# Antibody variants against a Tetragenococcus YdhG-like protein

The target is a YdhG-like domain-containing protein from Tetragenococcus.

Target sequence: MQDLKEYIATIENDANKEKFSELIRTIQTEFPQLQLIFKWNQPIFSYKGTFIISFNKTKKHIAVSPEVAGMKKFFKKIEDCGYEQRKSTFTIKWEEPVNYSLLYEIIRFNLDEKKDYPTFWRKAKG

Starting antibody Fv, numbered sequentially along each chain: VH: QVQLVQSGAEVKKPGASVKVSCKGSGYTFTSYWLHWVRQAPGQRLEWIGEIHLETGKTKYNQKFKGRVTLTVDISASTAYMELSSLRSEDTAVYYCAREGDEDYEPFALDIWGQGTLVTVSS VL: DVVMTQSPLSLPVTPGEPASISCRSSQSLVIDFGGIFLNWYLQKPGQSPQLLIYGVSNRFSGVPDRFSGSGSGTDFTLKISRVEAEDVGVYYCMQMTHSPDTFGQGTKVEIK

Every structure and effect on binding here is a computational prediction, not a measurement.

## Variant 1

Q: How does W to F at heavy position 33 rate as a change to binding?

A: Beneficial, by prediction. In CDR-H1, either ring rests against F75 on a target helix. With the smaller one, heavy F107 also reaches target K72, so trimming bulk may let the surfaces settle closer. This variant becomes the incumbent, the best design so far and the base for further mutations.

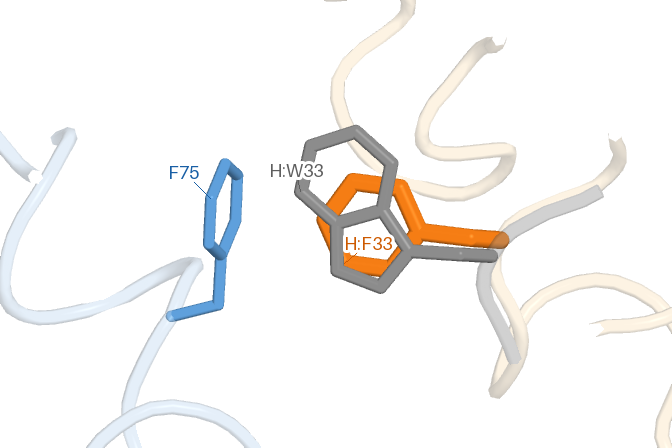
W to F at heavy position 33 beside target F75, with the old side chain gray, the new one orange and target residues blue. Only one of the repeated predictions is pictured each time, with dashes for its possible hydrogen bonds; the text follows the consensus of the predictions, so the two can differ.

## Variant 2

Q: Can I order H to M at heavy position 52 without worrying about losing binding?

A: No, predicted binding drops sharply. Heavy H52 in CDR-H2 also lies against target F75. A flexible M may be a poor substitute for a flat ring, but the variant has no reliable pose to confirm this. The incumbent stays.

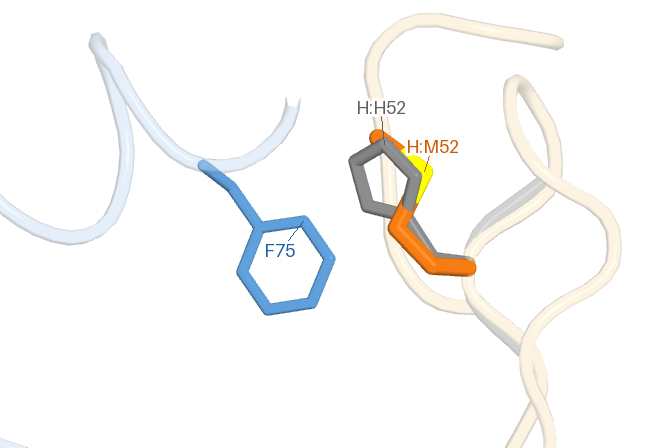
H to M at heavy position 52 near target F75, with the variant laid onto the incumbent's pose.

## Variant 3

Q: Assume E to K at heavy position 54 is introduced. Is binding predicted to drop?

A: Yes, it is predicted to drop steeply. Heavy E54 in CDR-H2 sits against target K76. Reversing the charge plausibly creates repulsion, although the new complex is too uncertain to read contacts from. The incumbent keeps E.

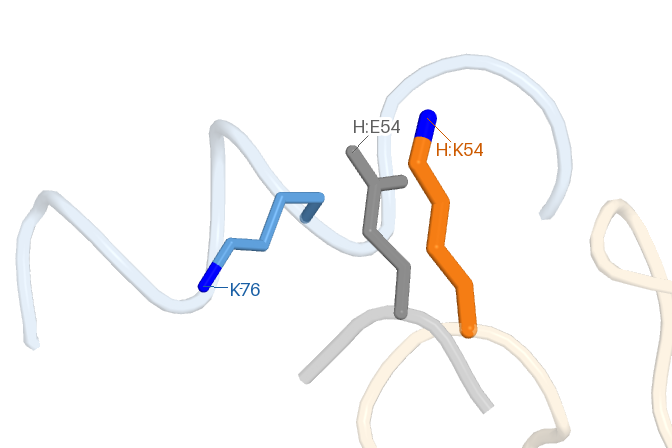
E to K at heavy position 54, beside target K76.

## Variant 4

Q: Taken together, do E to W at heavy position 54 and N to W at light position 58 leave binding increased, decreased or unchanged?

A: Greatly decreased, in the prediction. The heavy mutation replaces the acid beside target K76 with a bulky ring, while light N58 in CDR-L2 has no consistent target contact to lose. No trustworthy pose emerges. Losing the acid would also explain variant 3, but neither W is tested alone. Both are set aside.

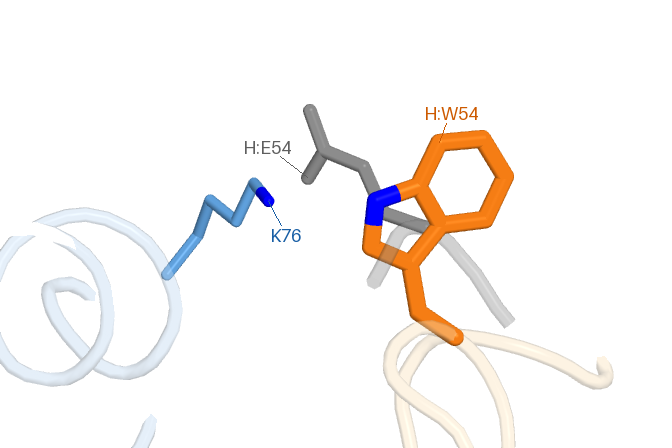
E to W at heavy position 54, beside target K76.

## Variant 5

Q: Up, down or flat: binding after N to Q at light position 58?

A: Flat, as computed. Q keeps the amide and adds a carbon of reach, yet neither residue steadily engages the target, which probably explains the tie. The incumbent stands.

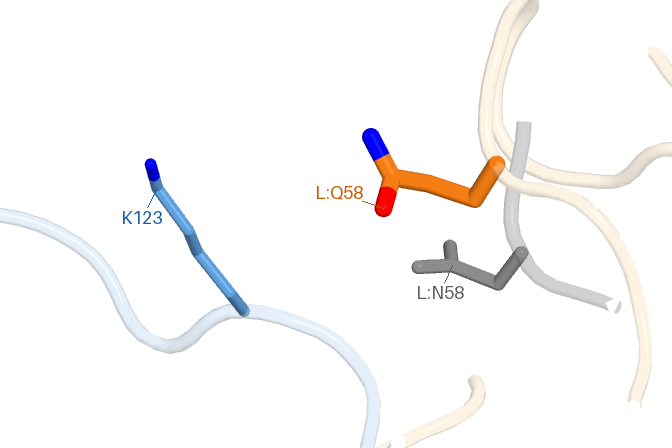
N to Q at light position 58, shown with target K123.

## Variant 6

Q: Does the variant with P to T at heavy position 106 lose affinity?

A: No, it is predicted to gain affinity. In CDR-H3, P only grazes target K72, whereas the backbone of T hydrogen-bonds to it. Removing the rigid ring may free the loop to orient its backbone toward that lysine. The gain comes even though heavy E105 loses its own backbone bond to target K72, and light D101 its salt bridge to target K87. This is the new incumbent.

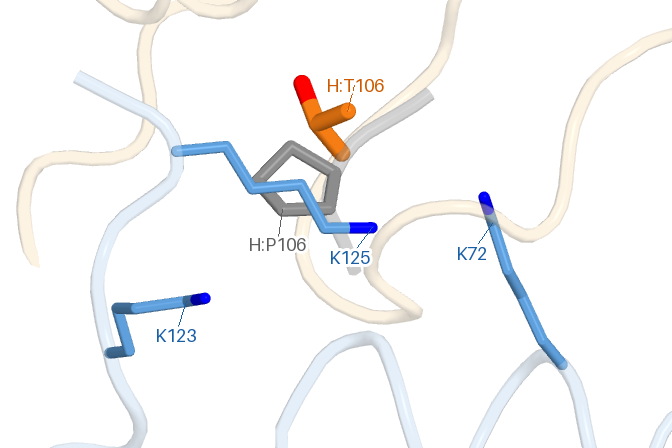
P to T at heavy position 106, with target K72, K123 and K125.

## Variant 7

Q: How does F to S at light position 33 rate as a change to binding?

A: Most likely neutral, the prediction says. This CDR-L1 ring touches target W40, Q42, S65 and W121, of which the small S retains only W121. Heavy E99 also loses its salt bridge to target K72. The contacts do not explain why these losses cost so little. The incumbent keeps F.

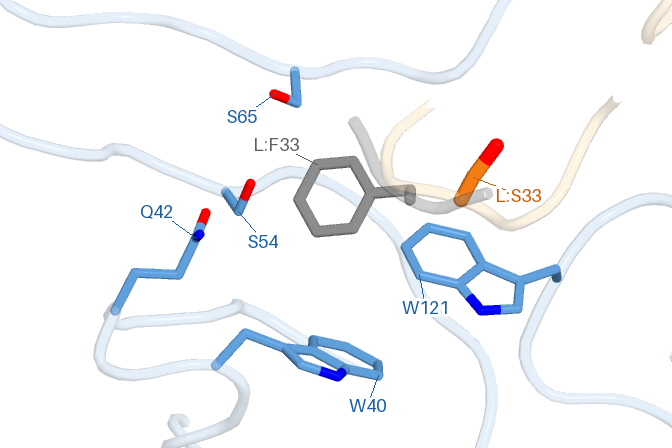
F to S at light position 33, with target W40, Q42, S54, S65 and W121.

## Variant 8

Q: Can I order G to M at heavy position 100, plus T to S at light position 97, without risking binding?

A: Yes, binding is expected to improve. In CDR-H3, heavy position 100 goes from brushing target K72 to hydrogen-bonding it through the backbone. Heavy E102 replaces heavy Y104 against target A69, and heavy D103 gains a backbone-to-backbone hydrogen bond with target K125. Light position 97, in CDR-L3, skims target K87 either way. A resettled CDR-H3 may be the reason, but neither mutation can be credited separately. Both join the incumbent.

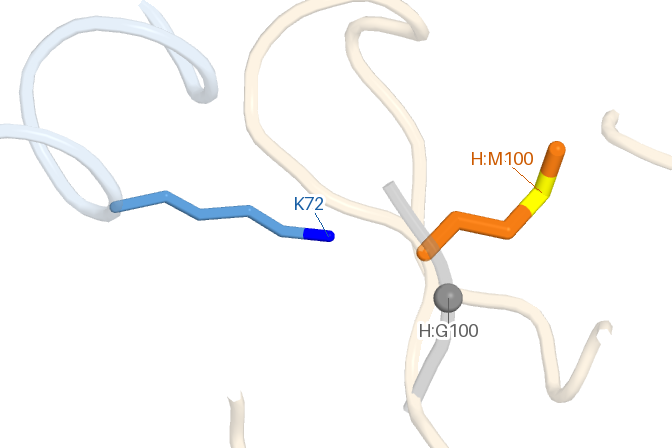
G to M at heavy position 100, beside target K72.

## Variant 9

Q: Assume F to Y at heavy position 33 is introduced. Is binding predicted to drop?

A: Yes, it is predicted to drop. The ring still meets target F75, so the contacts alone give no reason. Since W and Y each trail F, this spot may prefer a compact ring without a polar group. F stays.

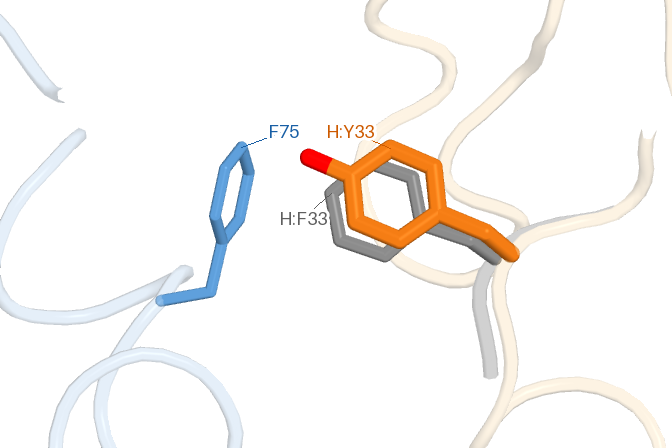
F to Y at heavy position 33, beside target F75.

## Variant 10

Q: Is binding after E to D at heavy position 102 best classified as increased, decreased or unchanged?

A: Decreased, as modelled. This CDR-H3 glutamate leans on target A69 and K73. D has the same charge but makes no lasting contact, suggesting that it is too short. The incumbent keeps E.

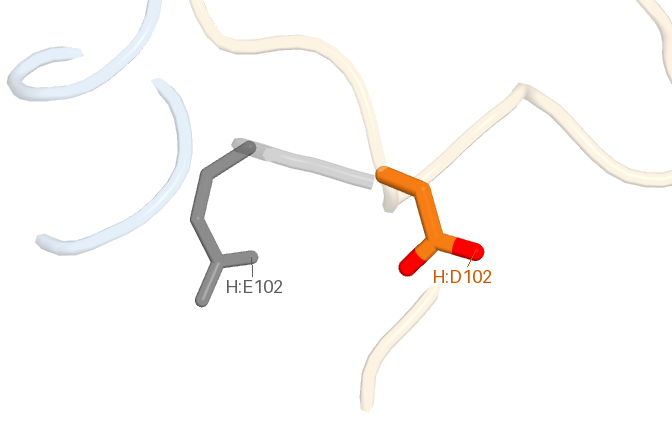
E to D at heavy position 102, with the old binder laid onto the new pose and no target residue near enough to draw.

## Variant 11

Q: Up, down or flat: binding after E to P at heavy position 102?

A: Down, by prediction. P touches target K72 instead of A69 and K73. Heavy D103 loses its backbone pairing with target K125, although heavy Y104 now contacts that lysine. Like D, P lacks the reach of E, and its ring may also constrain the loop. The incumbent holds.

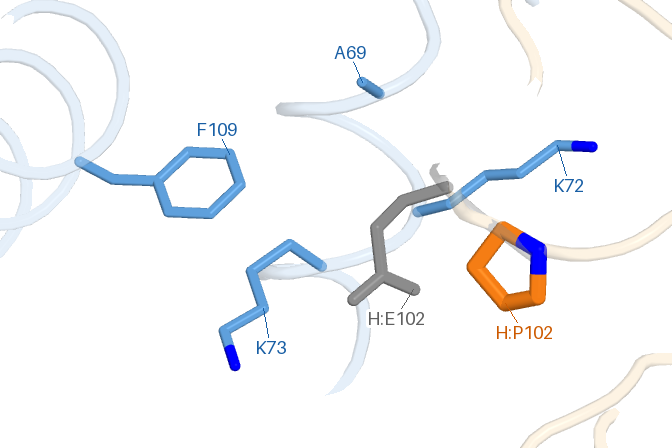
E to P at heavy position 102, with target A69, K72, K73 and F109.

## Variant 12

Q: Does the variant with D to Y at light position 32 lose affinity?

A: No, predicted affinity is roughly preserved. In CDR-L1, D hardly reaches target S88 and T89. Y rests on T89, hydrogen-bonds to target Q42 and uses its backbone to bond to S88. Light F33 picks up target F51, and heavy Y104 displaces heavy E102 at target A69, adding a backbone bond.

Meanwhile, heavy E99 loses its salt bridge to target K72, and heavy D103 its backbone pairing with target K125. Gains and losses seem to cancel, and the incumbent remains.

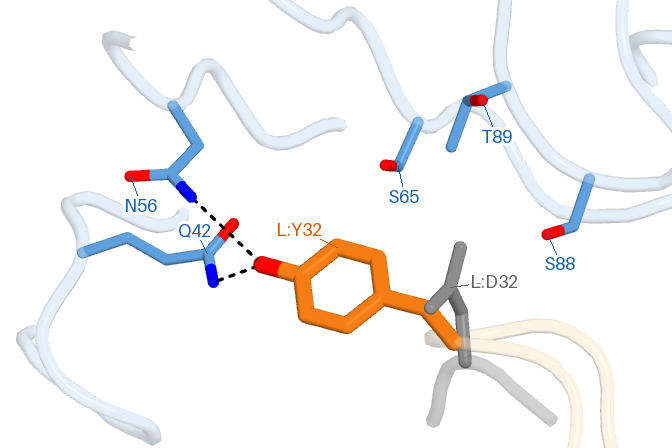
D to Y at light position 32, with target Q42, N56, S65, S88 and T89.

## Variant 13

Q: How does E to W at heavy position 105 rate as a change to binding?

A: Very harmful, according to the prediction. In the incumbent's CDR-H3, E105 nestles against target E67, V68 and R122 and hydrogen-bonds to the backbone of V68 and A69. W instead lies along target A69, R122, K123 and A124 without those bonds. Its neighbors shift too: heavy D103 leaves target K125 for A124, and heavy Y104 replaces heavy E102 at target A69. The acid's hydrogen bonds appear to be worth its closeness to the like-charged target E67. E stays.

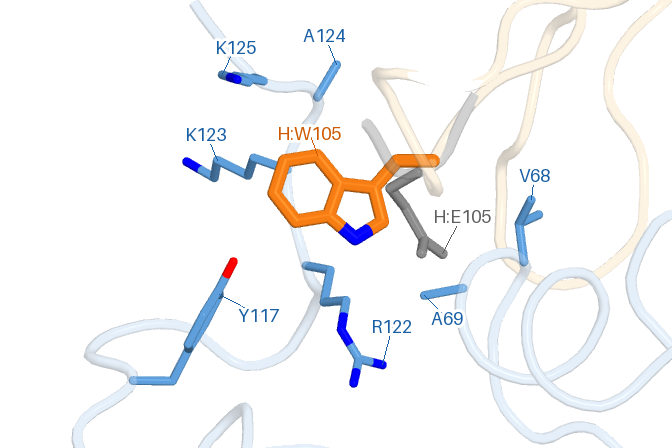
E to W at heavy position 105, with target residues including V68, A69, R122, K123 and A124.

## Variant 14

Q: Can I order D to V at heavy position 103, plus D to E at light position 101, without fear of losing binding?

A: Yes, binding is expected to hold about steady. In CDR-H3, V still touches target K125 but gives up the salt bridge and backbone bond to it. In CDR-L3, the longer E turns a marginal contact with target K87 into a salt bridge. Heavy E102 also reaches target K72. The mutations may offset each other, or each may matter little. Neither is carried forward.

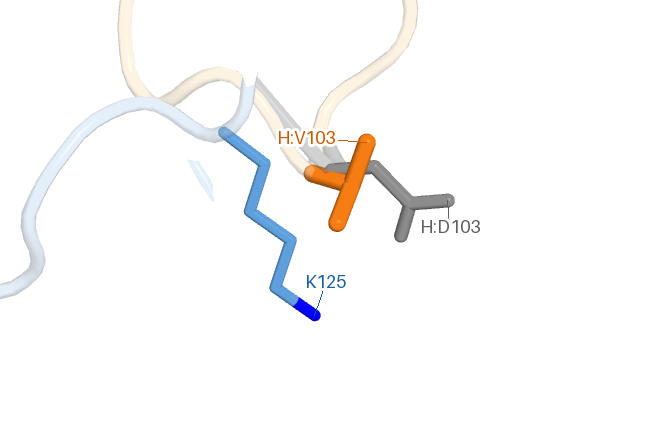
D to V at heavy position 103, beside target K125.

## Variant 15

Q: Assume E to H at heavy position 105 is introduced. Is binding predicted to drop?

A: Yes, the predicted drop is large. H keeps only the contact with target R122, losing the hydrogen bonds to the backbone of target V68 and A69. Heavy E102 leaves A69, and a new bond from light Y54 to the backbone of target K125 replaces the one from heavy D103. As with W, a ring seems unable to stand in for a carboxylate, which readily accepts hydrogen bonds from backbone amides. The incumbent is retained.

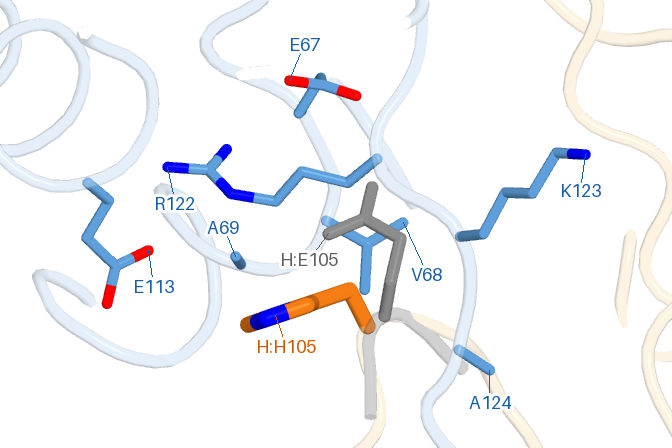
E to H at heavy position 105, with target residues including E67, V68, A69 and R122.

## The best design

Variant 8 ranks highest overall: VH: QVQLVQSGAEVKKPGASVKVSCKGSGYTFTSYFLHWVRQAPGQRLEWIGEIHLETGKTKYNQKFKGRVTLTVDISASTAYMELSSLRSEDTAVYYCAREMDEDYETFALDIWGQGTLVTVSS VL: DVVMTQSPLSLPVTPGEPASISCRSSQSLVIDFGGIFLNWYLQKPGQSPQLLIYGVSNRFSGVPDRFSGSGSGTDFTLKISRVEAEDVGVYYCMQMSHSPDTFGQGTKVEIK

It carries W to F at heavy position 33, G to M at heavy position 100, P to T at heavy position 106 and T to S at light position 97. Its predicted binding is far better than the starting design's, with moderate confidence in the modelled interface.

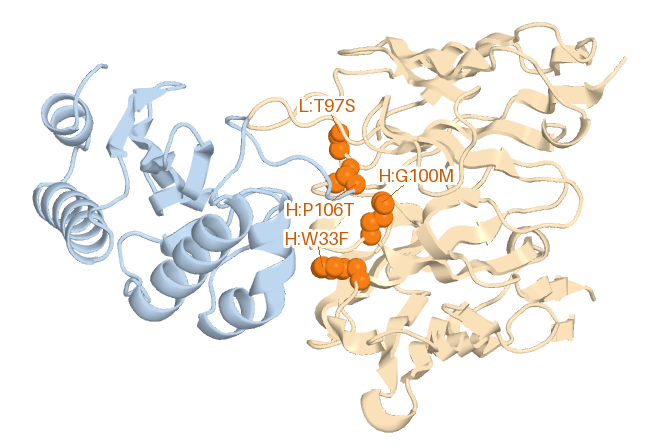
The final complex, with the target pale blue, the binder pale orange and side chains that differ from the start as orange spheres.

## What this target wants

The predictions favor an interface carried mainly by the heavy chain. Around target F75, they prefer compact rings: F over W or Y at heavy position 33, and H over M at heavy position 52. Nearby they favor complementary charge, with heavy E54 beside target K76, where K should be avoided. Heavy K57 bridges to target E79, though it is never varied.

In CDR-H3, the predictions favor backbone hydrogen bonds to target K72, as made by heavy T106 and M100, the latter assessed only alongside light S97. They also favor long acidic side chains: heavy E102 reaching target A69 and K73, and especially heavy E105 bonding to the backbone of target V68 and A69. They argue against D or P at the first position, and W or H at the second.

The light chain looks more tolerant: adding contacts at position 32 or shedding them at position 33 leaves predicted binding about the same.